Side-chain replacements in a minibinder against a C-type lectin domain-containing protein

This site posed a problem of mixed chemistry: a binder had to cover leucines on a helix and an adjoining patch of isoleucine and aromatic side chains, while accommodating the polar and charged groups among them. The target was a C-type lectin domain-containing protein from Otomorpha, possibly just one domain of it. Every structure and outcome here came from computer prediction, with nothing measured in an assay.

Target sequence: RNQHKTTLEKLSRLNHSTGCAIHWIHSGGKCYYYSTVKMNWTQSRDHCVTLGGHLVIINSKAEQDFVTSNVEETHWIGLNDVDTEGHWVWVNNQPVNNSVEFWMKRENETSEPDNWTKFHPDGEDCAGLGHPGAETDFWMDAYCFEEKRFVCEAAAAV

Starting 64-residue binder: SEEDERILEFYFAIADILLDMLETMRLSPEEREAIENKAFYAMAILLYYLRRREEEERREREQQ

Structure prediction before any mutation:
């Protein structure tokens, strides 16, 4: 329909005026790419680098609110504790700021089948955003080998 | 798929509303930024599902 083409054209013009590349979405002086494919965490990390950015690093509540309020399924973010269990760092090797963290804190309401997720075996050293249809406004740890969509970020060109 | 088409229609409608708000309403800078960010996300969703539809159509043609 011609209205759909017009809508996309308006959206593209608005977004392009911010200095972000095609298919990247502007917010707060940064550009964000929501992947169309699923990859494991390491592949996702490397793919963001090939696109000129990195897996998203969340530095503020405003950034968390933007990224999570717009996801419809789980996405990898740039957070892991692969090097030292229990010591979470961003892909730029900075530790999580304790006043800016959004881990899931409601998983132990006794009626949830996810109670066993607290007893994760090996390989839960990576973090993602939300889970479709449940709680999408938090970080959750997951097996780094799982294939998920992912969010990259880069600085806006202008 | 039928679910993909429903998602496309929903986000096109959301995008139209958001764009109309940006074009016609008097908004504070904070309000404008919030609406723009939602419009940008709607665009990301639309582009994803439109690409999926194209890939499904391409695969079907290649299998003929």
């Amino acid at each position: 329909r011609n209205q759909h083409k017009t809508t996309l054209e308006k959206l593209s013009r608005l977004n392009h005026s911010t200095g972000c590349a095609i298919h990247w979405i502007h917010s707060g002086g940064k550009c964000y790419y929501y992947s169309t494919v699923k990859m494991n965490w390491t592949q996702s990390r490397d793919h963001c680098v090939t696109l000129g950015g990195h897996l998203v690093i969340i530095n503020s509540k405003a950034e968390q609110d933007f990224v999570t309020s717009n996801v419809e399924e789980t996405h990898w973010i740039g957070l892991n504790d692969v090097d030292t269990e229990g010591h979470w760092v961003w892909v730029n090797n900075q530790p999580v700021n304790n006043s800016v963290e959004f881990w899931m804190k409601r998983e132990n309401e006794t009626s949830e089948p996810d109670n066993w997720t607290k007893f994760h075996p090996d390989g839960e050293d990576c973090a993602g955003l939300g889970h479709p249809g449940a709680e999408t406004d938090f970080w959750m740890d997951a097996y780094c080998f799982e294939e998920k969509r992912f969010v990259c970020e880069a600085a806006a060109a202008v | 798929s039928e679910e993909d088409e429903r998602i496309l229609e929903f986000y096109f409608a959301i995008a139209d509303i958001l764009l109309d708000m940006l074009e016609t309403m008097r908004l504070s800078p904070e309000e404008r930024e919030a609406i723009e960010n939602k419009a940008f996300y709607a665009m990301a969703i639309l582009l994803y599902y439109l690409r999926r539809r194209e890939e499904e159509e391409r695969r079907e043609r290649e299998q003929q």

In the starting model, the binder's first helix laid Phe12, Ala15 and Leu19 along the target helix spanning His4 to Leu11. Its second helix touched that same target helix and reached toward target Ile25, His26 and Asn70. Each variant was made from the best design so far, the current lead, and compared with it. All replacements were in the binder.

With p.Phe12Ser, p.Lys38Gln, p.Leu46Met and p.Tyr48Phe, the binder was predicted to hold the target less firmly. No reliable pose emerged. Binder Phe12 had covered target His4, Thr7 and Leu8, which a small serine could hardly do, and binder Leu46 had also met Leu8. Lost nonpolar coverage was a plausible cause, though no replacement was isolated.

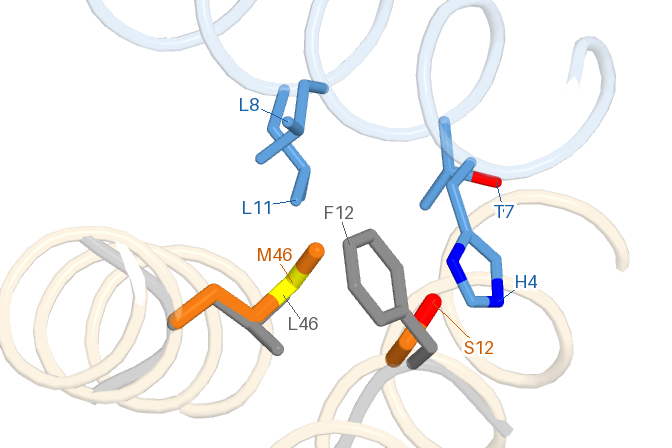
p.Leu46Met and p.Phe12Ser on the earlier pose near target His4, Thr7, Leu8 and Leu11, with old side chains gray, new ones orange and target residues blue. Only one of the repeated predictions is pictured each time, with dashes for its possible hydrogen bonds; the description keeps to bonds found in a majority of the models.

Modelled engagement of the target by the p.Phe40Asn and p.Tyr41Phe variant stayed about the same. Binder Phe40 had lain against target Leu14, Asn15, Thr18 and His26, whereas asparagine kept only Asn15. Binder Phe41 retained target Asn70 and added Ile25, perhaps offsetting the loss. The starting design remained the current lead.

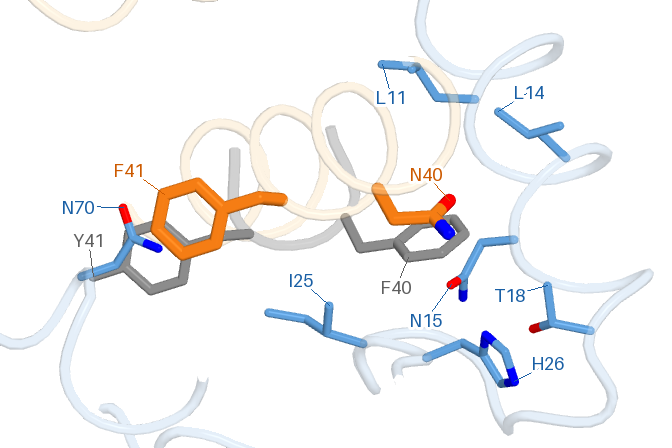
p.Phe40Asn and p.Tyr41Phe near target Leu14, Asn15, Ile25, His26 and Asn70.

Carrying p.Asp16Met and p.Ala39Arg, the binder was impaired in predicted binding and could not be placed with confidence. Methionine lacked the carboxylate through which binder Asp16 had hydrogen-bonded to target Thr7. Arginine brought bulk and charge where binder Ala39 had grazed target Leu11. Either could have been responsible.

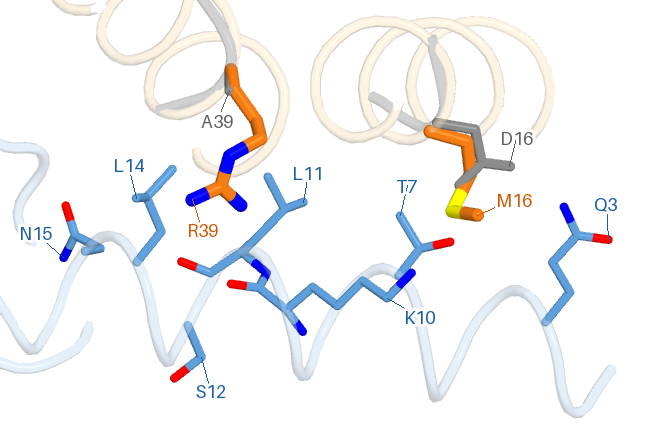
p.Asp16Met and p.Ala39Arg on the earlier pose near target Thr7, Lys10 and Leu11.

Together, p.Glu9Gln, p.Glu36Asp, p.Leu46Ile and p.Tyr48Glu lowered the expected affinity. The pose was uncertain, leaving only the old contacts as clues. Binder Glu36 had rested on target Leu14, which the shorter aspartate might not have reached, and binder Tyr48 had met target Thr36 and hydrogen-bonded to Arg149.

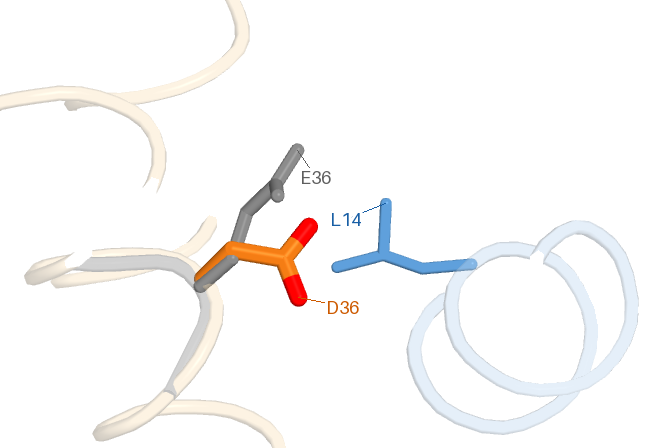
p.Glu36Asp on the earlier pose beside target Leu14.

In the modelled complex, the p.Phe12Tyr and p.Ala39Gly variant bound less favorably than the current lead. No dependable arrangement was found. Tyrosine preserved the ring that had faced target His4, Thr7 and Leu8, while glycine removed a methyl near target Leu11 and may have loosened the binder's second helix. The pairing left their effects unresolved.

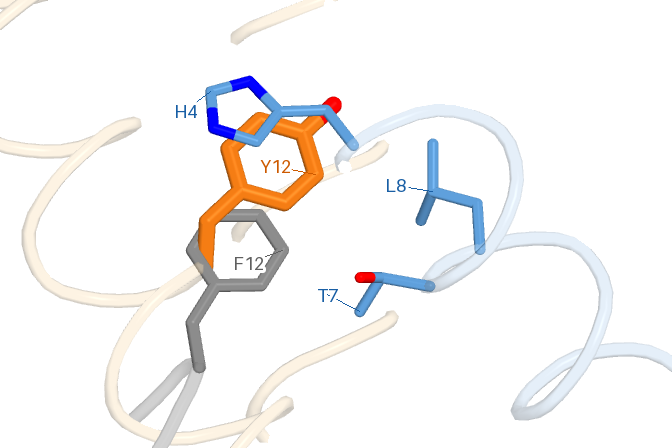
p.Phe12Tyr beside target His4, Thr7 and Leu8.

The binder with p.Ala39Asp and p.Phe40Ser was a weaker predicted hit than the current lead, with no settled pose. Serine gave up the ring that had spanned target Leu14 and His26, but an earlier variant had tolerated losing that ring. This cast some suspicion on placing aspartate's charge beside nonpolar target Leu11.

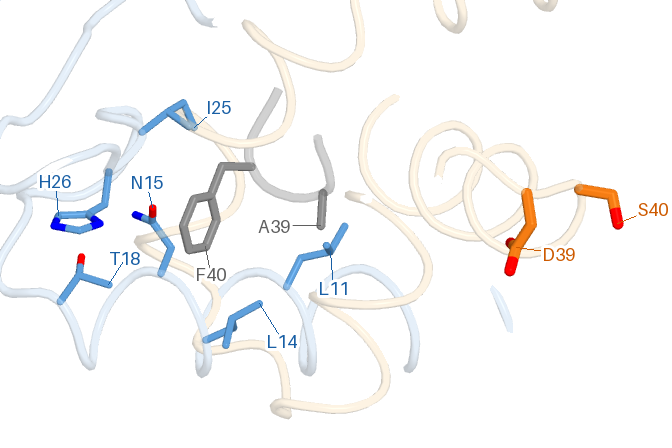
p.Phe40Ser and p.Ala39Asp on the earlier pose near target Leu11, Leu14, Asn15 and His26.

With p.Ala15Lys, p.Glu23Met, p.Asn37Gly and p.Ile45Thr, the binder's computed hold on the target loosened. Its placement was unreliable. Binder Ala15 had fitted against target Leu11, where lysine may have been too long and polar, and methionine could not reproduce the salt bridge from binder Glu23 to target Lys10.

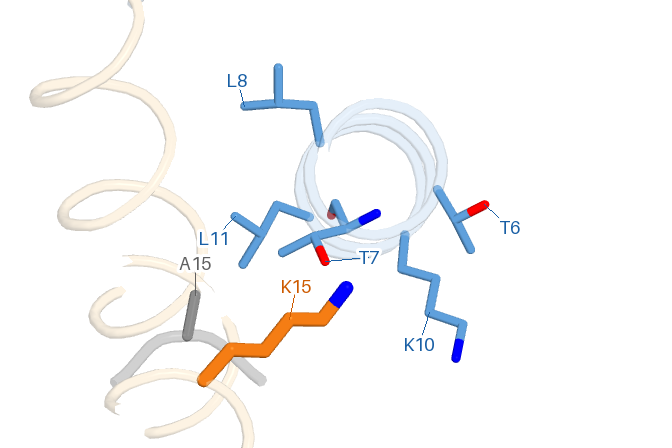
p.Ala15Lys on the earlier pose near target Thr7, Leu8, Lys10 and Leu11.

Predicted engagement by the p.Phe12Arg, p.Ala15Arg, p.Glu23Ala and p.Tyr41Lys variant waned, and no convincing complex formed. Positive charges replaced side chains that had touched target Leu8, Leu11 and Asn70, while target Lys10 lost its acidic partner. Charge probably suited the leucine surface poorly, although the blame could not be divided.

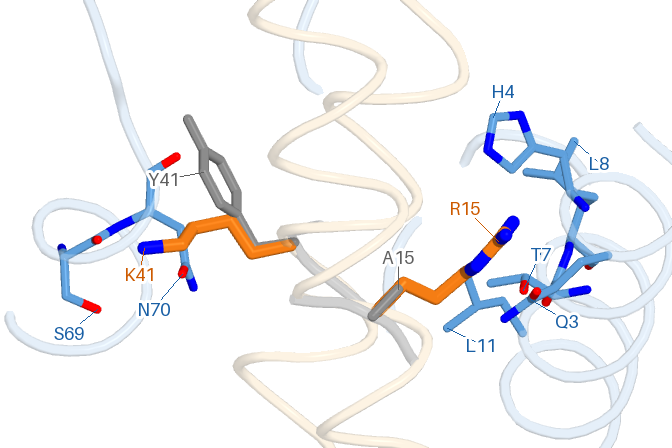
p.Tyr41Lys and p.Ala15Arg on the earlier pose near target Thr7, Leu11, Ser69 and Asn70.

Carrying p.Asp16Pro and p.Arg51Tyr, the binder fell behind the current lead in modelled binding. Its pose was undetermined. Proline removed the side chain that had bonded to target Thr7 and, lacking a backbone amide hydrogen, may have distorted the first helix. Replacing binder Arg51, which had leaned on target Thr36, could also have contributed.

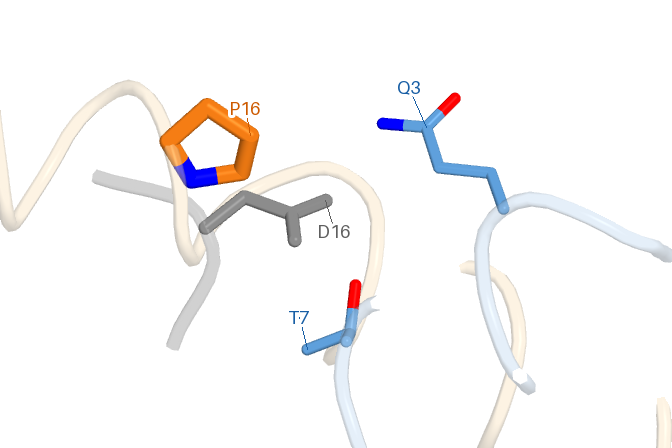
p.Asp16Pro on the earlier pose near target Gln3 and Thr7.

The combination of p.Phe40Asn, p.Met43Leu, p.Ala44Ser and p.Leu46Ile left the expected affinity roughly intact. Binder Asn40 again kept only target Asn15, and binder Leu43 held target Leu11 and Asn15. Binder Ser44 met target His23 instead of Ile25, and binder Ile46 only skimmed target Leu8 and Leu11. New hydrogen bonds from binder Glu33 and Asn37 to the backbone of target Gly28 and His26, respectively, may have compensated for the thinner packing. Nothing was carried forward.

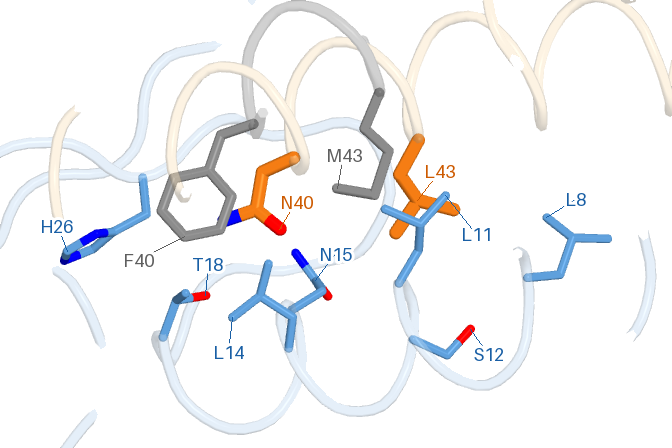
p.Phe40Asn and p.Met43Leu near target Leu11, Leu14, Asn15 and His26.

In the computed complex, the p.Met43Leu and p.Tyr48Lys variant bound far more favorably and became the current lead. Binder Tyr48 had engaged target Thr36 and Arg149; lysine instead hydrogen-bonded to the backbone of target Ser69 and lay against Asn70 and Glu72. Its flexible, positive side chain plausibly suited a backbone carbonyl near an acid. Binder Leu43 kept target Leu11 and Asn15 but dropped Ser12.

Other contacts shifted too, suggesting that the binder had reseated. Binder Glu9 bonded to target His4, binder Ala44 and Leu47 reached target Phe66 and Ile25, respectively, and binder Leu46 left target Leu8. Neither replacement was tested alone.

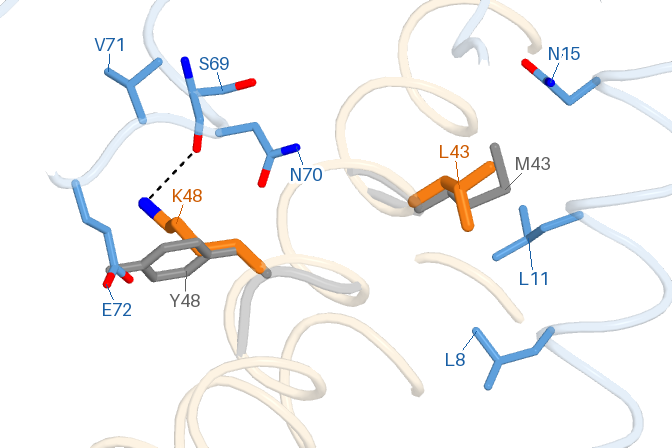
p.Tyr48Lys and p.Met43Leu, with the old binder laid onto the new pose, near target Leu11, Asn15, Ser69, Asn70 and Glu72.

The binder with p.Phe40Trp and p.Leu43Val was a far weaker predicted hit and had no trustworthy pose. Tryptophan may have overfilled the space among target Leu14, Asn15, Thr18 and His26. Valine, shorter than leucine and less comfortable in a helix, may have fallen short of target Leu11 and Asn15.

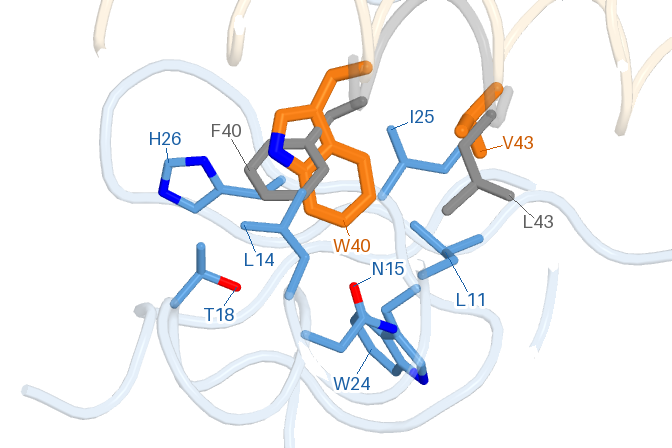
p.Phe40Trp and p.Leu43Val near target Leu11, Leu14, Asn15, Thr18 and His26.

With p.Phe12Tyr and p.Asn37Asp, the binder was predicted to hold the target more firmly, and both replacements were kept. Binder Tyr12 covered target His4, Thr7 and Leu8 as phenylalanine had. Binder Asp37 turned a glancing approach into a hydrogen bond with the backbone of target Gly28, a natural role for a carboxylate. Binder Leu46 regained target Leu8, while binder Leu47 lost its packing against target Ile25. Tyrosine's acceptance here suggested that p.Ala39Gly had been the earlier liability, though the background differed.

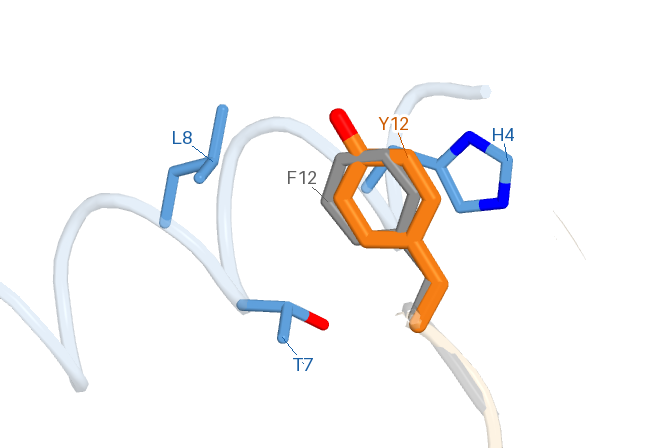
p.Phe12Tyr alongside target His4, Thr7 and Leu8.

Computed engagement by the p.Tyr12Phe and p.Phe40Asn variant waned sharply. Binder position 12 kept its partners. Binder Asn40 bonded to the backbone of target His26 but gave up Leu14, Asn15 and Thr18, and farther along, binder Ile45 and Lys48 lost their packing and hydrogen bond to target Ser69. Asn40 had been tolerated in variants of the starting design, so any cost apparently depended on the pose or the accompanying replacements.

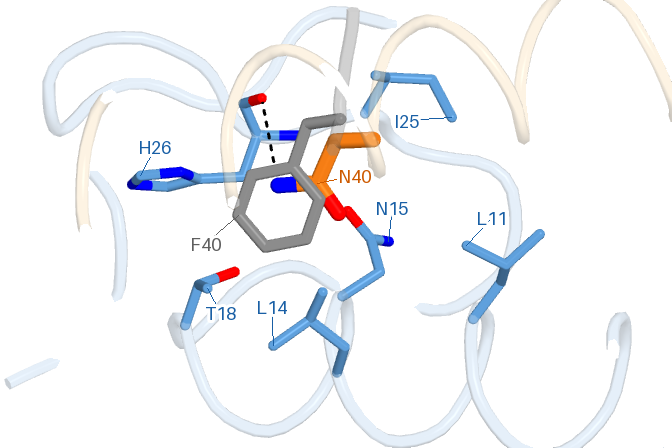
p.Phe40Asn near target Leu14, Asn15, Thr18 and His26.

Carrying p.Glu30Arg, p.Tyr41Phe, p.Ala44Leu and p.Leu47Gln, the binder improved in predicted binding and became the current lead. Binder Ala44 had reached only target Phe66, whereas leucine also met Ile25, Tyr34 and Asn70, and binder Leu43 gained target Ile25. Binder Phe41 stayed on target Phe66 and Ser69, binder Gln47 remained marginal, and binder Arg30 had no steady partner. Fuller coverage of the largely nonpolar patch was the likeliest explanation, though it was not isolated.

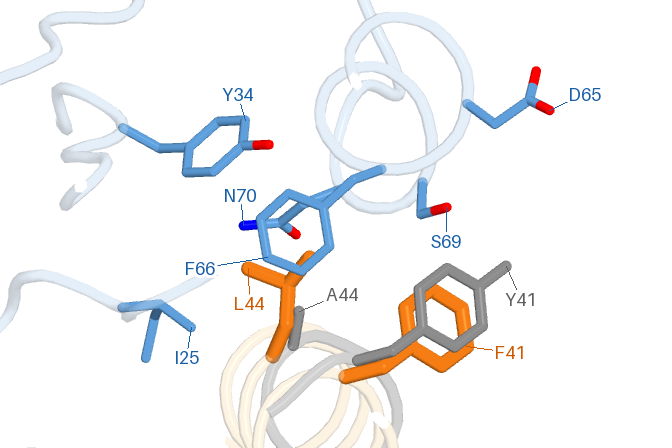
p.Ala44Leu and p.Tyr41Phe near target Ile25, Tyr34, Phe66, Ser69 and Asn70.

Introducing p.Phe40Ile and p.Ile45Met raised the expected affinity, and both were carried forward. Binder Ile40 kept target Leu14, Asn15 and His26 and exchanged Thr18 for Ile25, suggesting that an aliphatic group could do the ring's job. The longer binder Met45 settled against target Ser69, which isoleucine had only brushed. Binder Arg51 gained a hydrogen bond to target Asn70, while binder Leu44 lost target Tyr34.

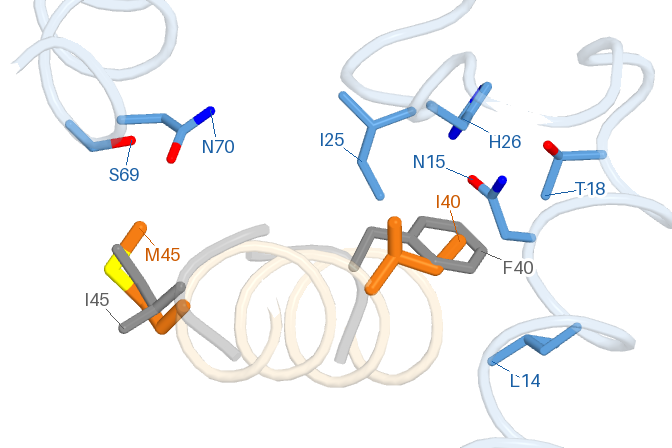
p.Phe40Ile and p.Ile45Met near target Leu14, Asn15, Ile25, His26 and Ser69.

In the modelled complex, the p.Asp16Val and p.Lys48Leu variant bound far less favorably than the current lead. Neither new side chain could hydrogen-bond, so the links to target Thr7 and the Ser69 backbone disappeared, leaving only faint contacts. Binder Met45 also left target Ser69, and binder Arg51 lost its bond to target Asn70. Hydrocarbon seemed a poor substitute at one or both of these polar positions.

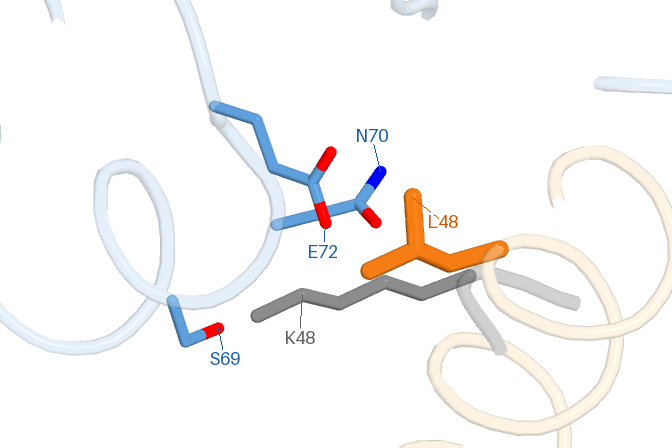
p.Lys48Leu near target Ser69, Asn70 and Glu72.

The binder with p.Leu44Ile and p.Leu46Gln was a much weaker computed hit and could not be positioned reliably. Binder Leu44 had fitted against target Ile25, Phe66 and Asn70, where isoleucine's branching next to the backbone may have been awkward. Glutamine put a polar amide where binder Leu46 had covered target Leu8. Either or both could have mattered.

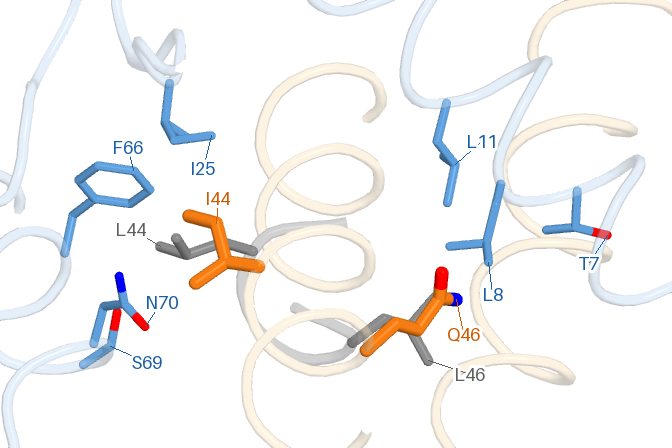
p.Leu44Ile and p.Leu46Gln near target Leu8, Ile25, Phe66 and Asn70.

The best design overall was the one that gained p.Phe40Ile and p.Ile45Met, having inherited p.Phe12Tyr, p.Glu30Arg, p.Asn37Asp, p.Tyr41Phe, p.Met43Leu, p.Ala44Leu, p.Leu47Gln and p.Tyr48Lys. Its predicted binding was far better than that of the starting design, and its interface was modelled with confidence.

Final sequence: SEEDERILEFYYAIADILLDMLETMRLSPREREAIEDKAIFALLMLQKYLRRREEEERREREQQ

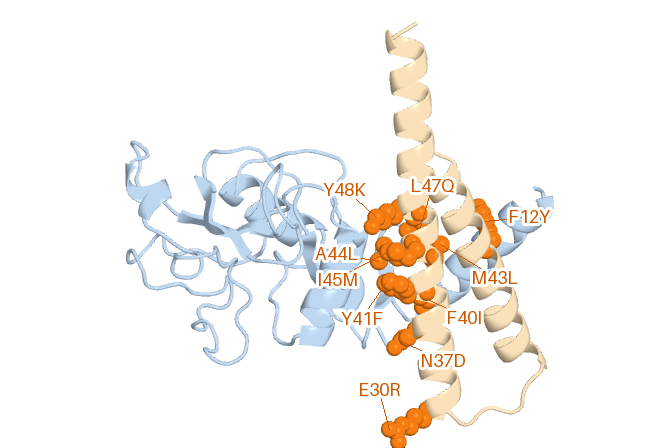
The whole final complex, with the target pale blue, the binder pale orange and side chains that differ from the start as orange spheres.

Along the target helix, the predictions favored nonpolar coverage: an aromatic ring at binder position 12 over target His4, Thr7 and Leu8, a small binder Ala15 against target Leu11, and binder leucines 19, 22, 43, 46 and 50 around the target's leucines. Across the neighboring surface of target Ile25 and Phe66, they favored binder Ile40, Phe41 and Leu44, with binder Met45 beside target Ser69.

They also favored matched polar partners around that core: binder Asp16 for target Thr7, binder Glu23 for target Lys10, and binder Lys48, Arg51 and Arg52 for the target's Ser69 backbone, Asn70 and Glu72, respectively. They disfavored variants with charge at binder positions 12, 15 or 39, proline or glycine within the helices, or nonpolar substitutes at 16, 23 or 48. Shape seemed to matter as well, since binders pairing Trp40 with Val43, or Ile44 with Gln46, fared far worse. Because replacements always came in groups, each preference for a single position remained an inference.